Designing a nanobody against a RelE/ParE family toxin

A surface that mixes oily side chains with acidic ones poses two problems at once: a binder must cover the hydrophobic patches while supplying hydrogen-bond partners to any carboxylate it takes out of water. The site here is such a surface, mostly helical with a short stretch of strand, on a Corynebacterium RelE/ParE family toxin from a type II toxin-antitoxin system.

Target sequence: MTVWISELAERDLLEIWQYTAAEWSEQQADVYVEAFAAQFSLLAAQPGAGHSIDEVRPDYRRSRQGSHLIFYRPKRDGIEVIRILHEKMDPTLHL

Starting nanobody: EVQLVESGGGLVQAGGSLRLSCVASGIHPQSSHIAWYRQPPGNERDWVASILQHFFWDADSVKGRFTVSRDNAKNTLYLQMNSLEPEDTATYYCWDPSVVIWGQGTLVTVSS

In silico complex, binder last:
Amino acid sequence: MTVWISELAERDLLEIWQYTAAEWSEQQADVYVEAFAAQFSLLAAQPGAGHSIDEVRPDYRRSRQGSHLIFYRPKRDGIEVIRILHEKMDPTLHL
Amino acid sequence: EVQLVESGGGLVQAGGSLRLSCVASGIHPQSSHIAWYRQPPGNERDWVASILQHFFWDADSVKGRFTVSRDNAKNTLYLQMNSLEPEDTATYYCWDPSVVIWGQGTLVTVSS
């Protein structure tokens, strides 16, 4: 199962890591980012596990991890992670 | 029971280079998320760099001087350290999600 991470999603992860490192520690930030990596693997194995957001973007789905939402789309052999947005952000402005 | 094993440390003059290795002992799934930490003598363990799949980011203290490569056939991650400074002297550790207890690390000593 393959996880593709978009360039924007990579920047989202870096920002999350930096915020967590500043608020707690770099080791805590690595642990927190690992939770996203683990969730990506779960979604790649079961792309339908998230919730459809077709009303925002056709074929896109979302899944919660912590205070963030993972926006992804199913692919033939896994998923593509499009964005990772804080739960309070408006996805129509950032997808 | 899996332990990450660091190697490749040694004595090098300032400006020199070293390549460290990180290998899992036993049966270990390859992890896409790995980090490197270091503990200078008499100090706490500090973060050095992290990689998630192909996305790499590093601490300001080493910015741009270190790179990562992987040999998937050997399940080995390498840290290439260039332009070493005496302040890089430390015991270096690798980390992945399986780390509960830090390994012994590998000592890098950079002389002026």

All structures and outcomes here are computed, so binding is predicted and never measured. Residues are numbered sequentially along each chain, without an antibody numbering scheme.

At the start, the binder's H33, Y37 and S50 hydrogen-bond to the target's D30, while binder F55, W57 and W47 lie along target E10, L14, W17 and E26. Each trial mutates the running best, initially this design, and is compared with it.

1. What happens with L to F at position 52 and F to V at position 55, both in CDR2? Computed binding goes down sharply. Binder L52 only grazes the target's I5, L13, V33 and A37, while binder F55 rests against target E10 and L14. The variant has no reliable pose, so the effects of enlarging one side chain and shrinking the other cannot be separated.

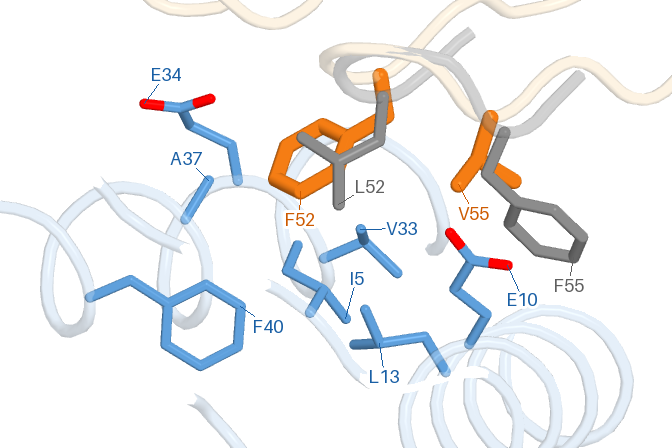
L to F at 52 and F to V at 55 on the earlier pose, with old side chains gray, new ones orange and target residues, including I5, E10 and L13, blue. Each close-up shows one of several predicted models, with close polar atoms joined by dashes; only those that persist from model to model count as bonds in the text.

2. How do F to I at position 55 and W to S at position 57 fare? The variant is a much poorer predicted binder. The two CDR2 rings of the running best cover the target's E10, L14 and W17. Without them the nanobody settles differently, with I55 against target V3, A37 and F40, and S57 against target I5. The lost aromatic surface may help hold the original orientation.

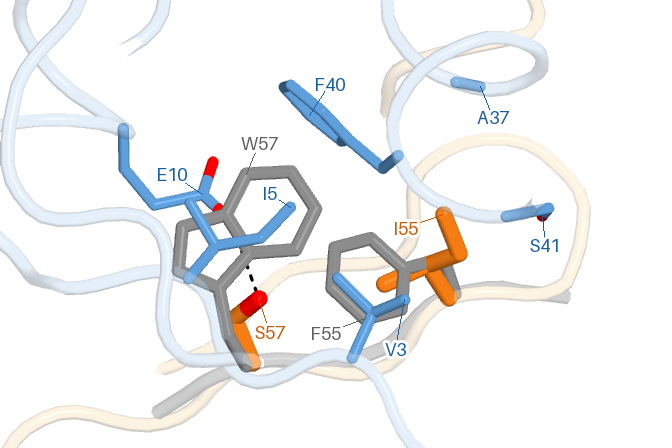
F to I at 55 and W to S at 57, with the old binder overlaid on the new pose, near target V3, I5 and F40.

3. What follows from H to L at position 33, W to S at position 57 and P to L at position 97? The design comes out far behind in the prediction, with no dependable pose. In CDR1, H33 hydrogen-bonds to the target's D30 and E34, which a leucine side chain cannot do. The mutations also remove the large ring at 57 and the CDR3 proline touching target E34, so several causes are plausible.

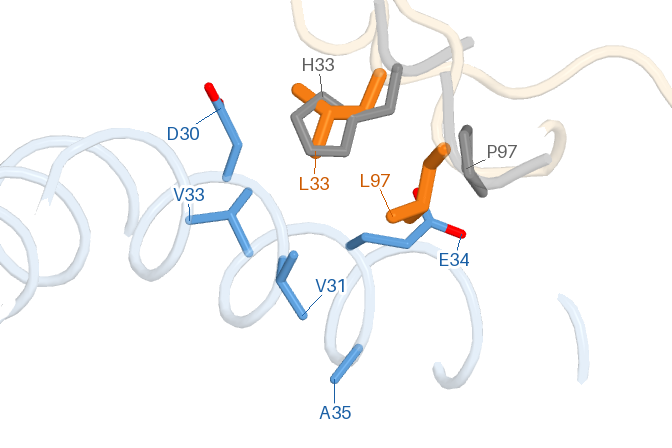
H to L at 33 and P to L at 97 on the earlier pose, beside target D30, V33 and E34.

4. What about H to R at position 33, F to R at position 55 and P to I at position 97? This variant scores far below the running best and cannot be placed with confidence. Arginine complements acids in principle, and binder H33 and F55 both touch acidic target residues. But they also lie against the target's V33 and L14 respectively, where a long, charged side chain may fit badly.

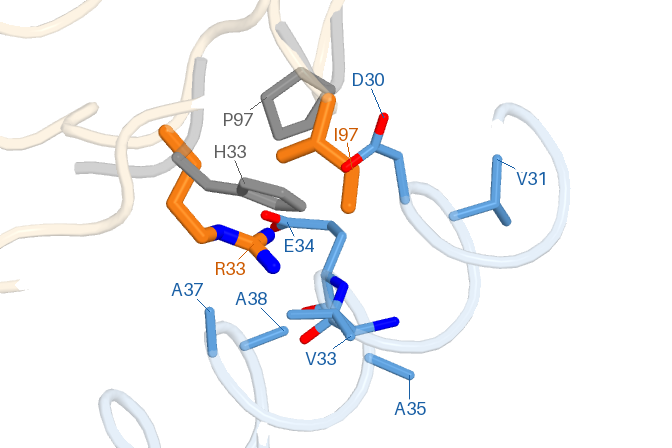
H to R at 33 and P to I at 97 on the earlier pose, near target D30 and E34.

5. Where do S to T at position 50 and L to Y at position 52 lead? Computed binding falls steeply. Binder T50 keeps the hydrogen bond to target D30 and presses against that residue, while Y52 meets target I5, L13 and A37. Elsewhere some contacts form, but binder Q53 loses its bond to the backbone of target V3, and binder F55 leaves target L14. Crowding may shift CDR2, though the contacts do not clearly explain so large a drop.

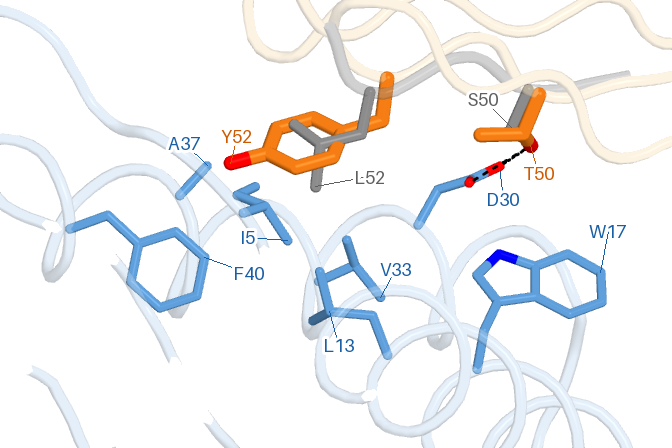
S to T at 50 and L to Y at 52, with target I5, L13, D30 and A37.

6. What comes of L to Y at position 52, F to M at position 55 and D to E at position 96? The result is a better predicted binder and becomes the running best, carrying all three mutations forward. Y52 nestles against the target's I5, L13, A37 and F40, a hydrophobic patch that leucine hardly reaches. M55 touches target E10 and L13, and position 96 in CDR3 has no stable contact before or after. Since Y52 also appears in trial 5, its context evidently matters: the small S50 or flexible M55 may make room for the ring.

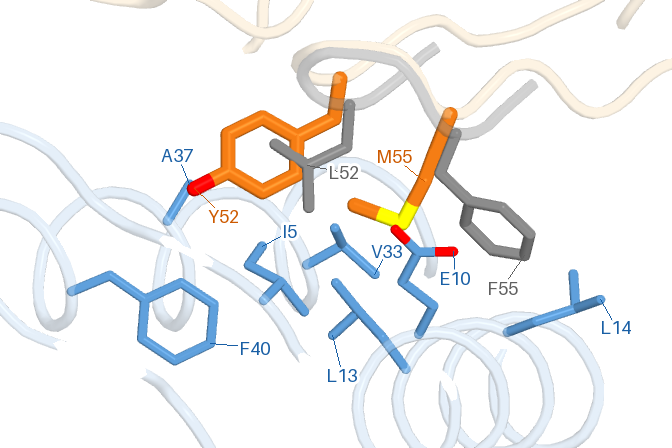
L to Y at 52 and F to M at 55, among target I5, E10, L13, A37 and F40.

7. How does the design respond to Q to M at position 53 and W to Y at position 57? It falls far behind in the prediction and has no trustworthy pose. Binder Q53 hydrogen-bonds to the backbone of target V3, a role methionine is ill equipped for. Tyrosine remains aromatic but offers less surface than W57 to the target's L14 and W17. Either loss could matter.

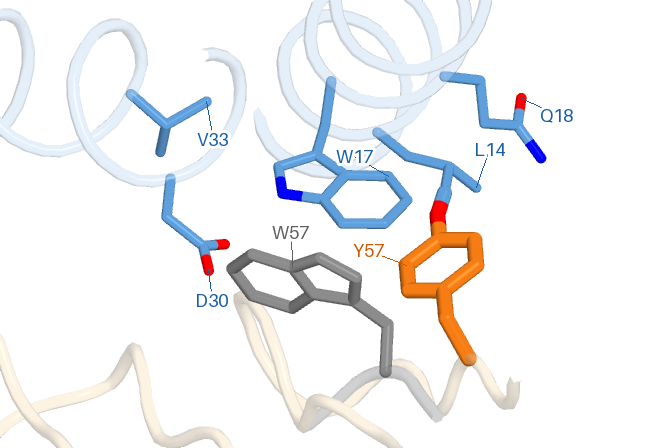
W to Y at 57, near target L14 and W17.

8. What is the effect of A to G at position 35, S to D at position 50 and P to I at position 97? Computed binding goes down heavily, and no convincing pose emerges. Binder A35 skims the target's D30, S50 hydrogen-bonds to it, and P97 sits against target V31 and E34. Aspartate at 50 would bring two negative charges together, a plausible but unisolated cause.

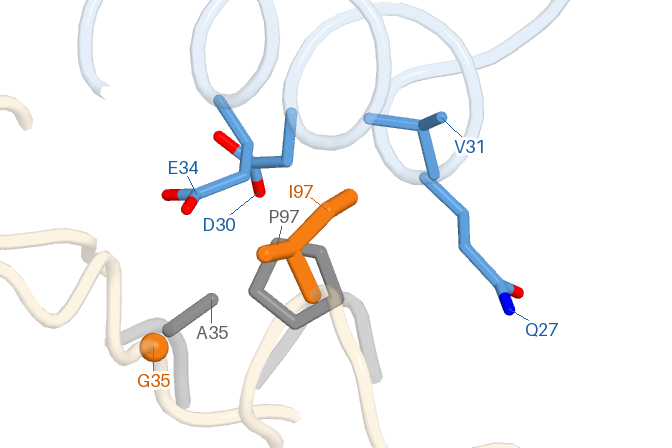
A to G at 35 and P to I at 97 on the earlier pose, by target D30, V31 and E34.

9. How do S to N at position 31 and M to K at position 55 turn out? They give a far poorer predicted binder, whose placement is uncertain. In the running best, S31 of CDR1 hydrogen-bonds to target E34, and M55 touches target E10 and L13. Lysine could pair with the glutamate, but its charge may be costly next to the leucine.

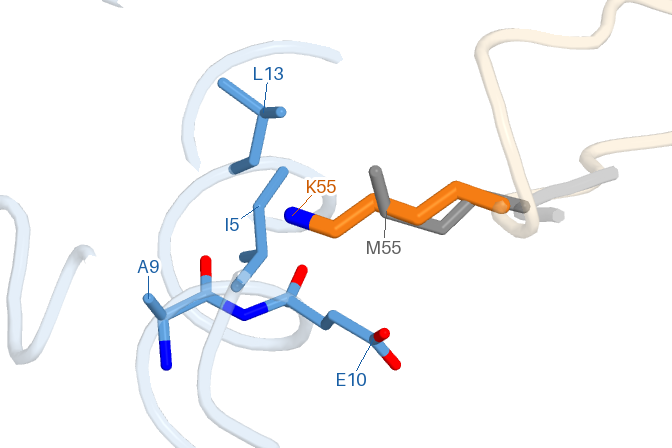
M to K at 55 on the earlier pose, near target E10 and L13.

10. What happens with M to R at position 55 and P to N at position 97? The variant scores far below the running best. Binder R55 forms a salt bridge with target E26 and touches A22, while N97 makes a backbone hydrogen bond to target R83. These contacts belong to a different pose, which gives up the earlier packing on target E10, L13, V31 and E34. A new salt bridge need not mean a better interface.

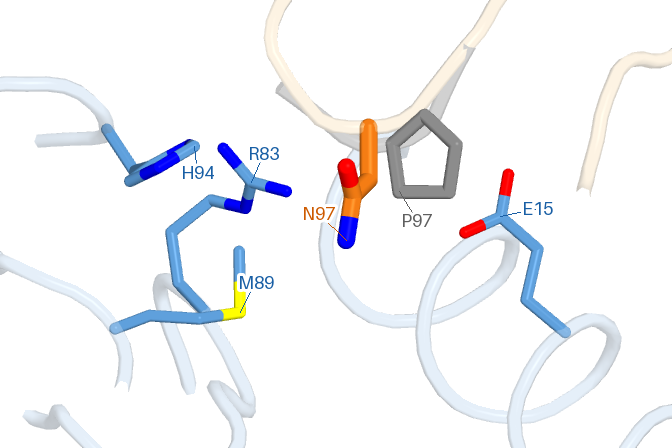
P to N at 97, with the old binder overlaid on the new pose, near target R83 and M89.

11. What about Y to P at position 52 and W to R at position 57? Predicted binding drops a long way, leaving no reliable pose. Both mutations remove rings from hydrophobic target surface: Y52 from I5, L13, A37 and F40, and W57 from L14 and W17. Proline may also distort the CDR2 backbone.

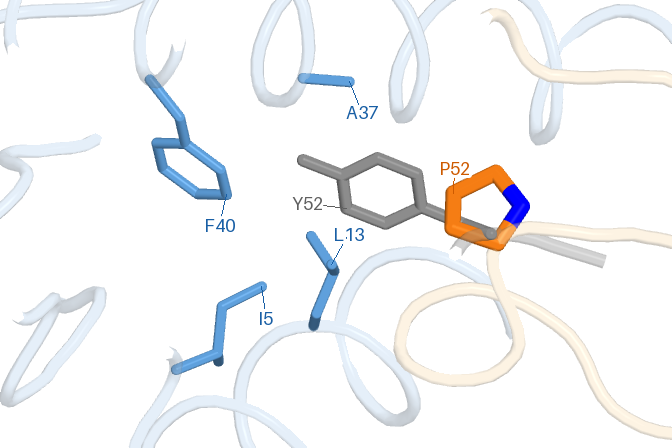
Y to P at 52 on the earlier pose, facing target I5, L13, A37 and F40.

12. What follows from S to D at position 31 and E to H at position 96? Computed binding goes up, and both mutations pass into the new running best. Binder H96 lies against target E34 and hydrogen-bonds to it, where E96 has no lasting contact. D31 gives up serine's bond to that glutamate and only brushes target A37 and S41, while binder H33 now bonds to E34 through a backbone interaction. Replacing a like charge with a hydrogen-bond donor at 96 is a plausible source of the gain, though neither mutation is tested alone.

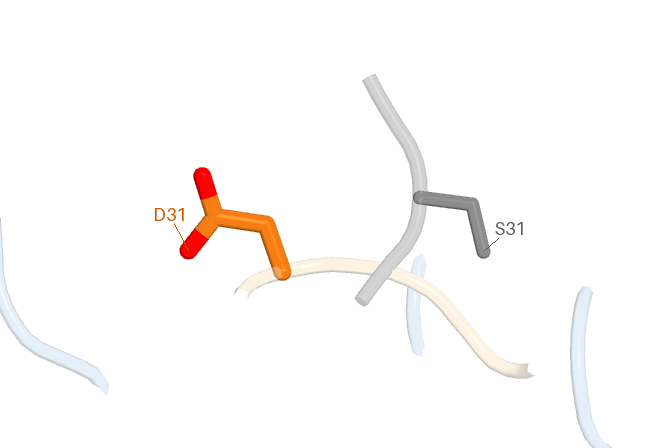
S to D at 31, with the old binder overlaid on the new pose and no target residue close enough to draw.

13. Where do H to M at position 33, W to I at position 57 and W to N at position 95 lead? The design comes out far behind, with no credible pose predicted. Methionine cannot reproduce H33's bond to target D30. The smaller residues also offer less cover than W57 gives target L14 and W17, or than W95 in CDR3 gives target Q27 and V31.

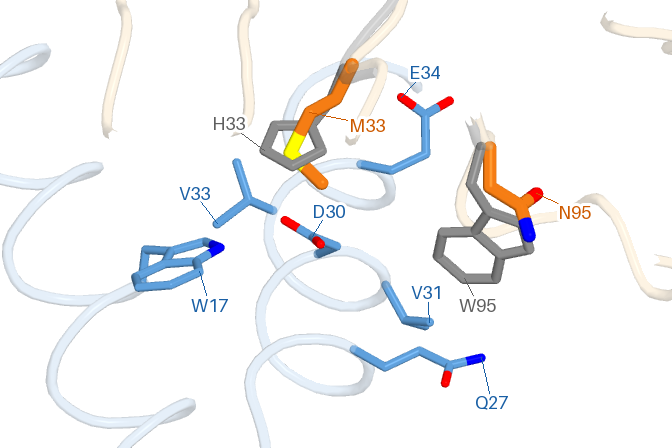
H to M at 33 and W to N at 95 on the earlier pose, around target Q27, D30 and V31.

14. How do S to D at position 32, Y to M at position 52 and P to F at position 97 fare? The variant is a much poorer predicted binder, and its pose is unresolved. Binder S32 lies at the edge of target E34, which could repel an aspartate. Methionine lacks the broad ring that meets the target's hydrophobic patch, and phenylalanine may crowd target V31 and E34, where proline fits.

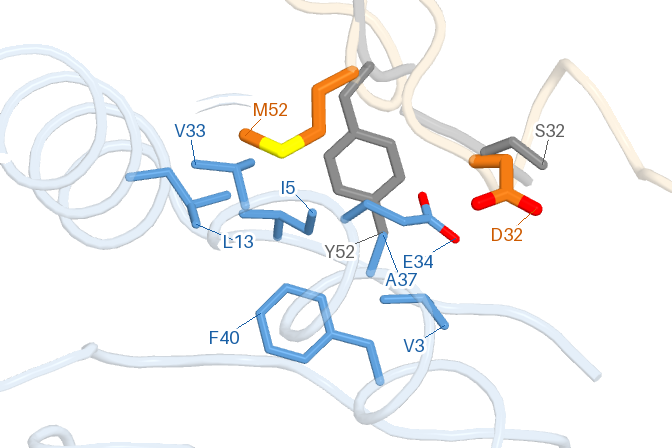
S to D at 32 and Y to M at 52 on the earlier pose, near target L13, E34 and F40.

15. What comes of Q to A at position 53, H to D at position 96 and P to L at position 97? The design scores far below the running best. Binder Q53's bond to the target's V3 backbone and H96's bond to target E34 both vanish, and neither replacement finds a lasting partner. The pose changes, with L97 now against target L13, perhaps because polar anchors in two loops are lost together.

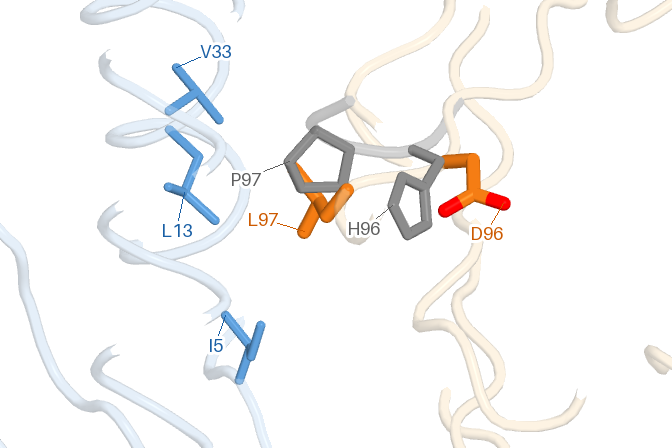
H to D at 96 and P to L at 97, with the old binder overlaid on the new pose, near target I5, L13 and V33.

16. What is the effect of Y to S at position 52, Q to T at position 53 and P to V at position 97? Computed binding goes down steeply, and the complex has no dependable arrangement. Serine is probably too small to span the target's I5, L13, A37 and F40, and threonine may fall short of the target's V3 backbone. Valine removes proline's constraint on CDR3.

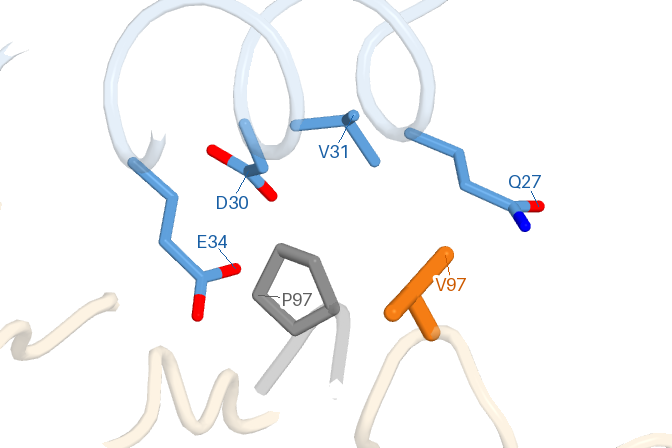
P to V at 97, beside target V31 and E34.

17. How do H to L at position 33 and W to S at position 57 turn out? The pair lands far behind in the prediction, without a reliable pose. Leucine forfeits the side-chain bond to target D30, and serine would leave target L14 and W17 uncovered. Unlike trial 3, this variant keeps P97, so these two mutations suffice for a large loss in this background.

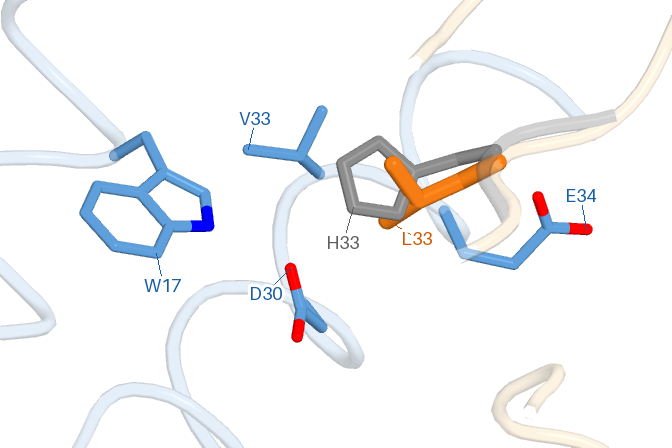
H to L at 33 on the earlier pose, near target D30, V33 and E34.

18. What happens with Y to G at position 52, Q to L at position 53 and P to F at position 97? Predicted binding falls far below the running best, and no pose is convincing. Glycine leaves nothing to fill the patch around target L13 and F40, and leucine's side chain cannot bond to the target's V3 backbone. Phenylalanine adds bulk beside target V31 and E34, with an effect that cannot be singled out.

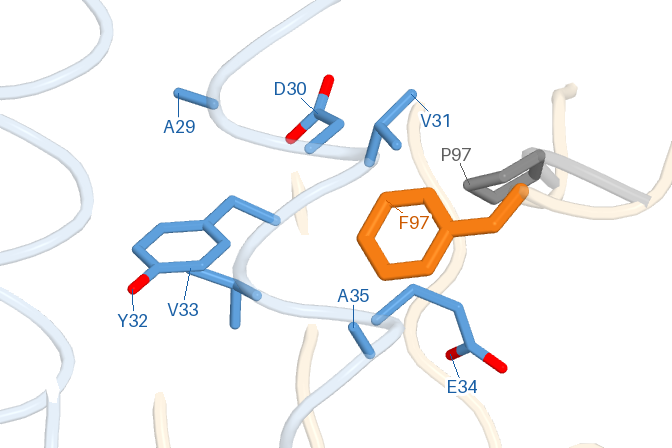
P to F at 97 on the earlier pose, near target V31 and E34.

The best design overall comes from trial 12. It differs from the start by D31, Y52, M55 and H96, is a far better predicted binder, and has a confidently modelled interface.

Final nanobody: EVQLVESGGGLVQAGGSLRLSCVASGIHPQDSHIAWYRQPPGNERDWVASIYQHMFWDADSVKGRFTVSRDNAKNTLYLQMNSLEPEDTATYYCWHPSVVIWGQGTLVTVSS

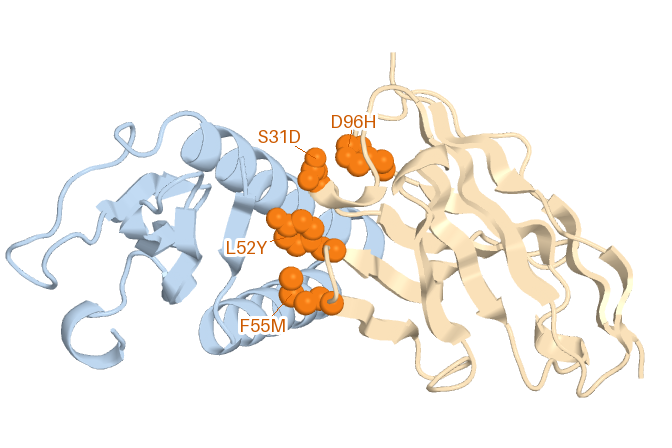
The final complex, with the target pale blue, the binder pale orange and side chains that differ from the start as orange spheres.

What does this target want from a binder? The predictions favor hydrogen-bond donors around its acids: binder H33, Y37 and S50 at target D30, binder H33 and H96 at target E34, and binder H54 at target E10. Binder Q53 adds a polar link to the target's V3 backbone.

They also favor broad cover of its hydrophobic surface. Binder Y52 fills the patch formed by target I5, L13, A37 and F40, in company with a small S50 and a flexible, uncharged M55. Binder W57 and W47 flank the target's W17, while binder W95 and a compact P97 meet target V31.

The predictions argue against replacing H33, W57 or P97, shrinking Y52, removing the amide at 53, putting a positive charge at 55, or placing acids at 32, 50 or 96, close to the target's own. Because every trial combines mutations, these preferences describe combinations more securely than any single residue.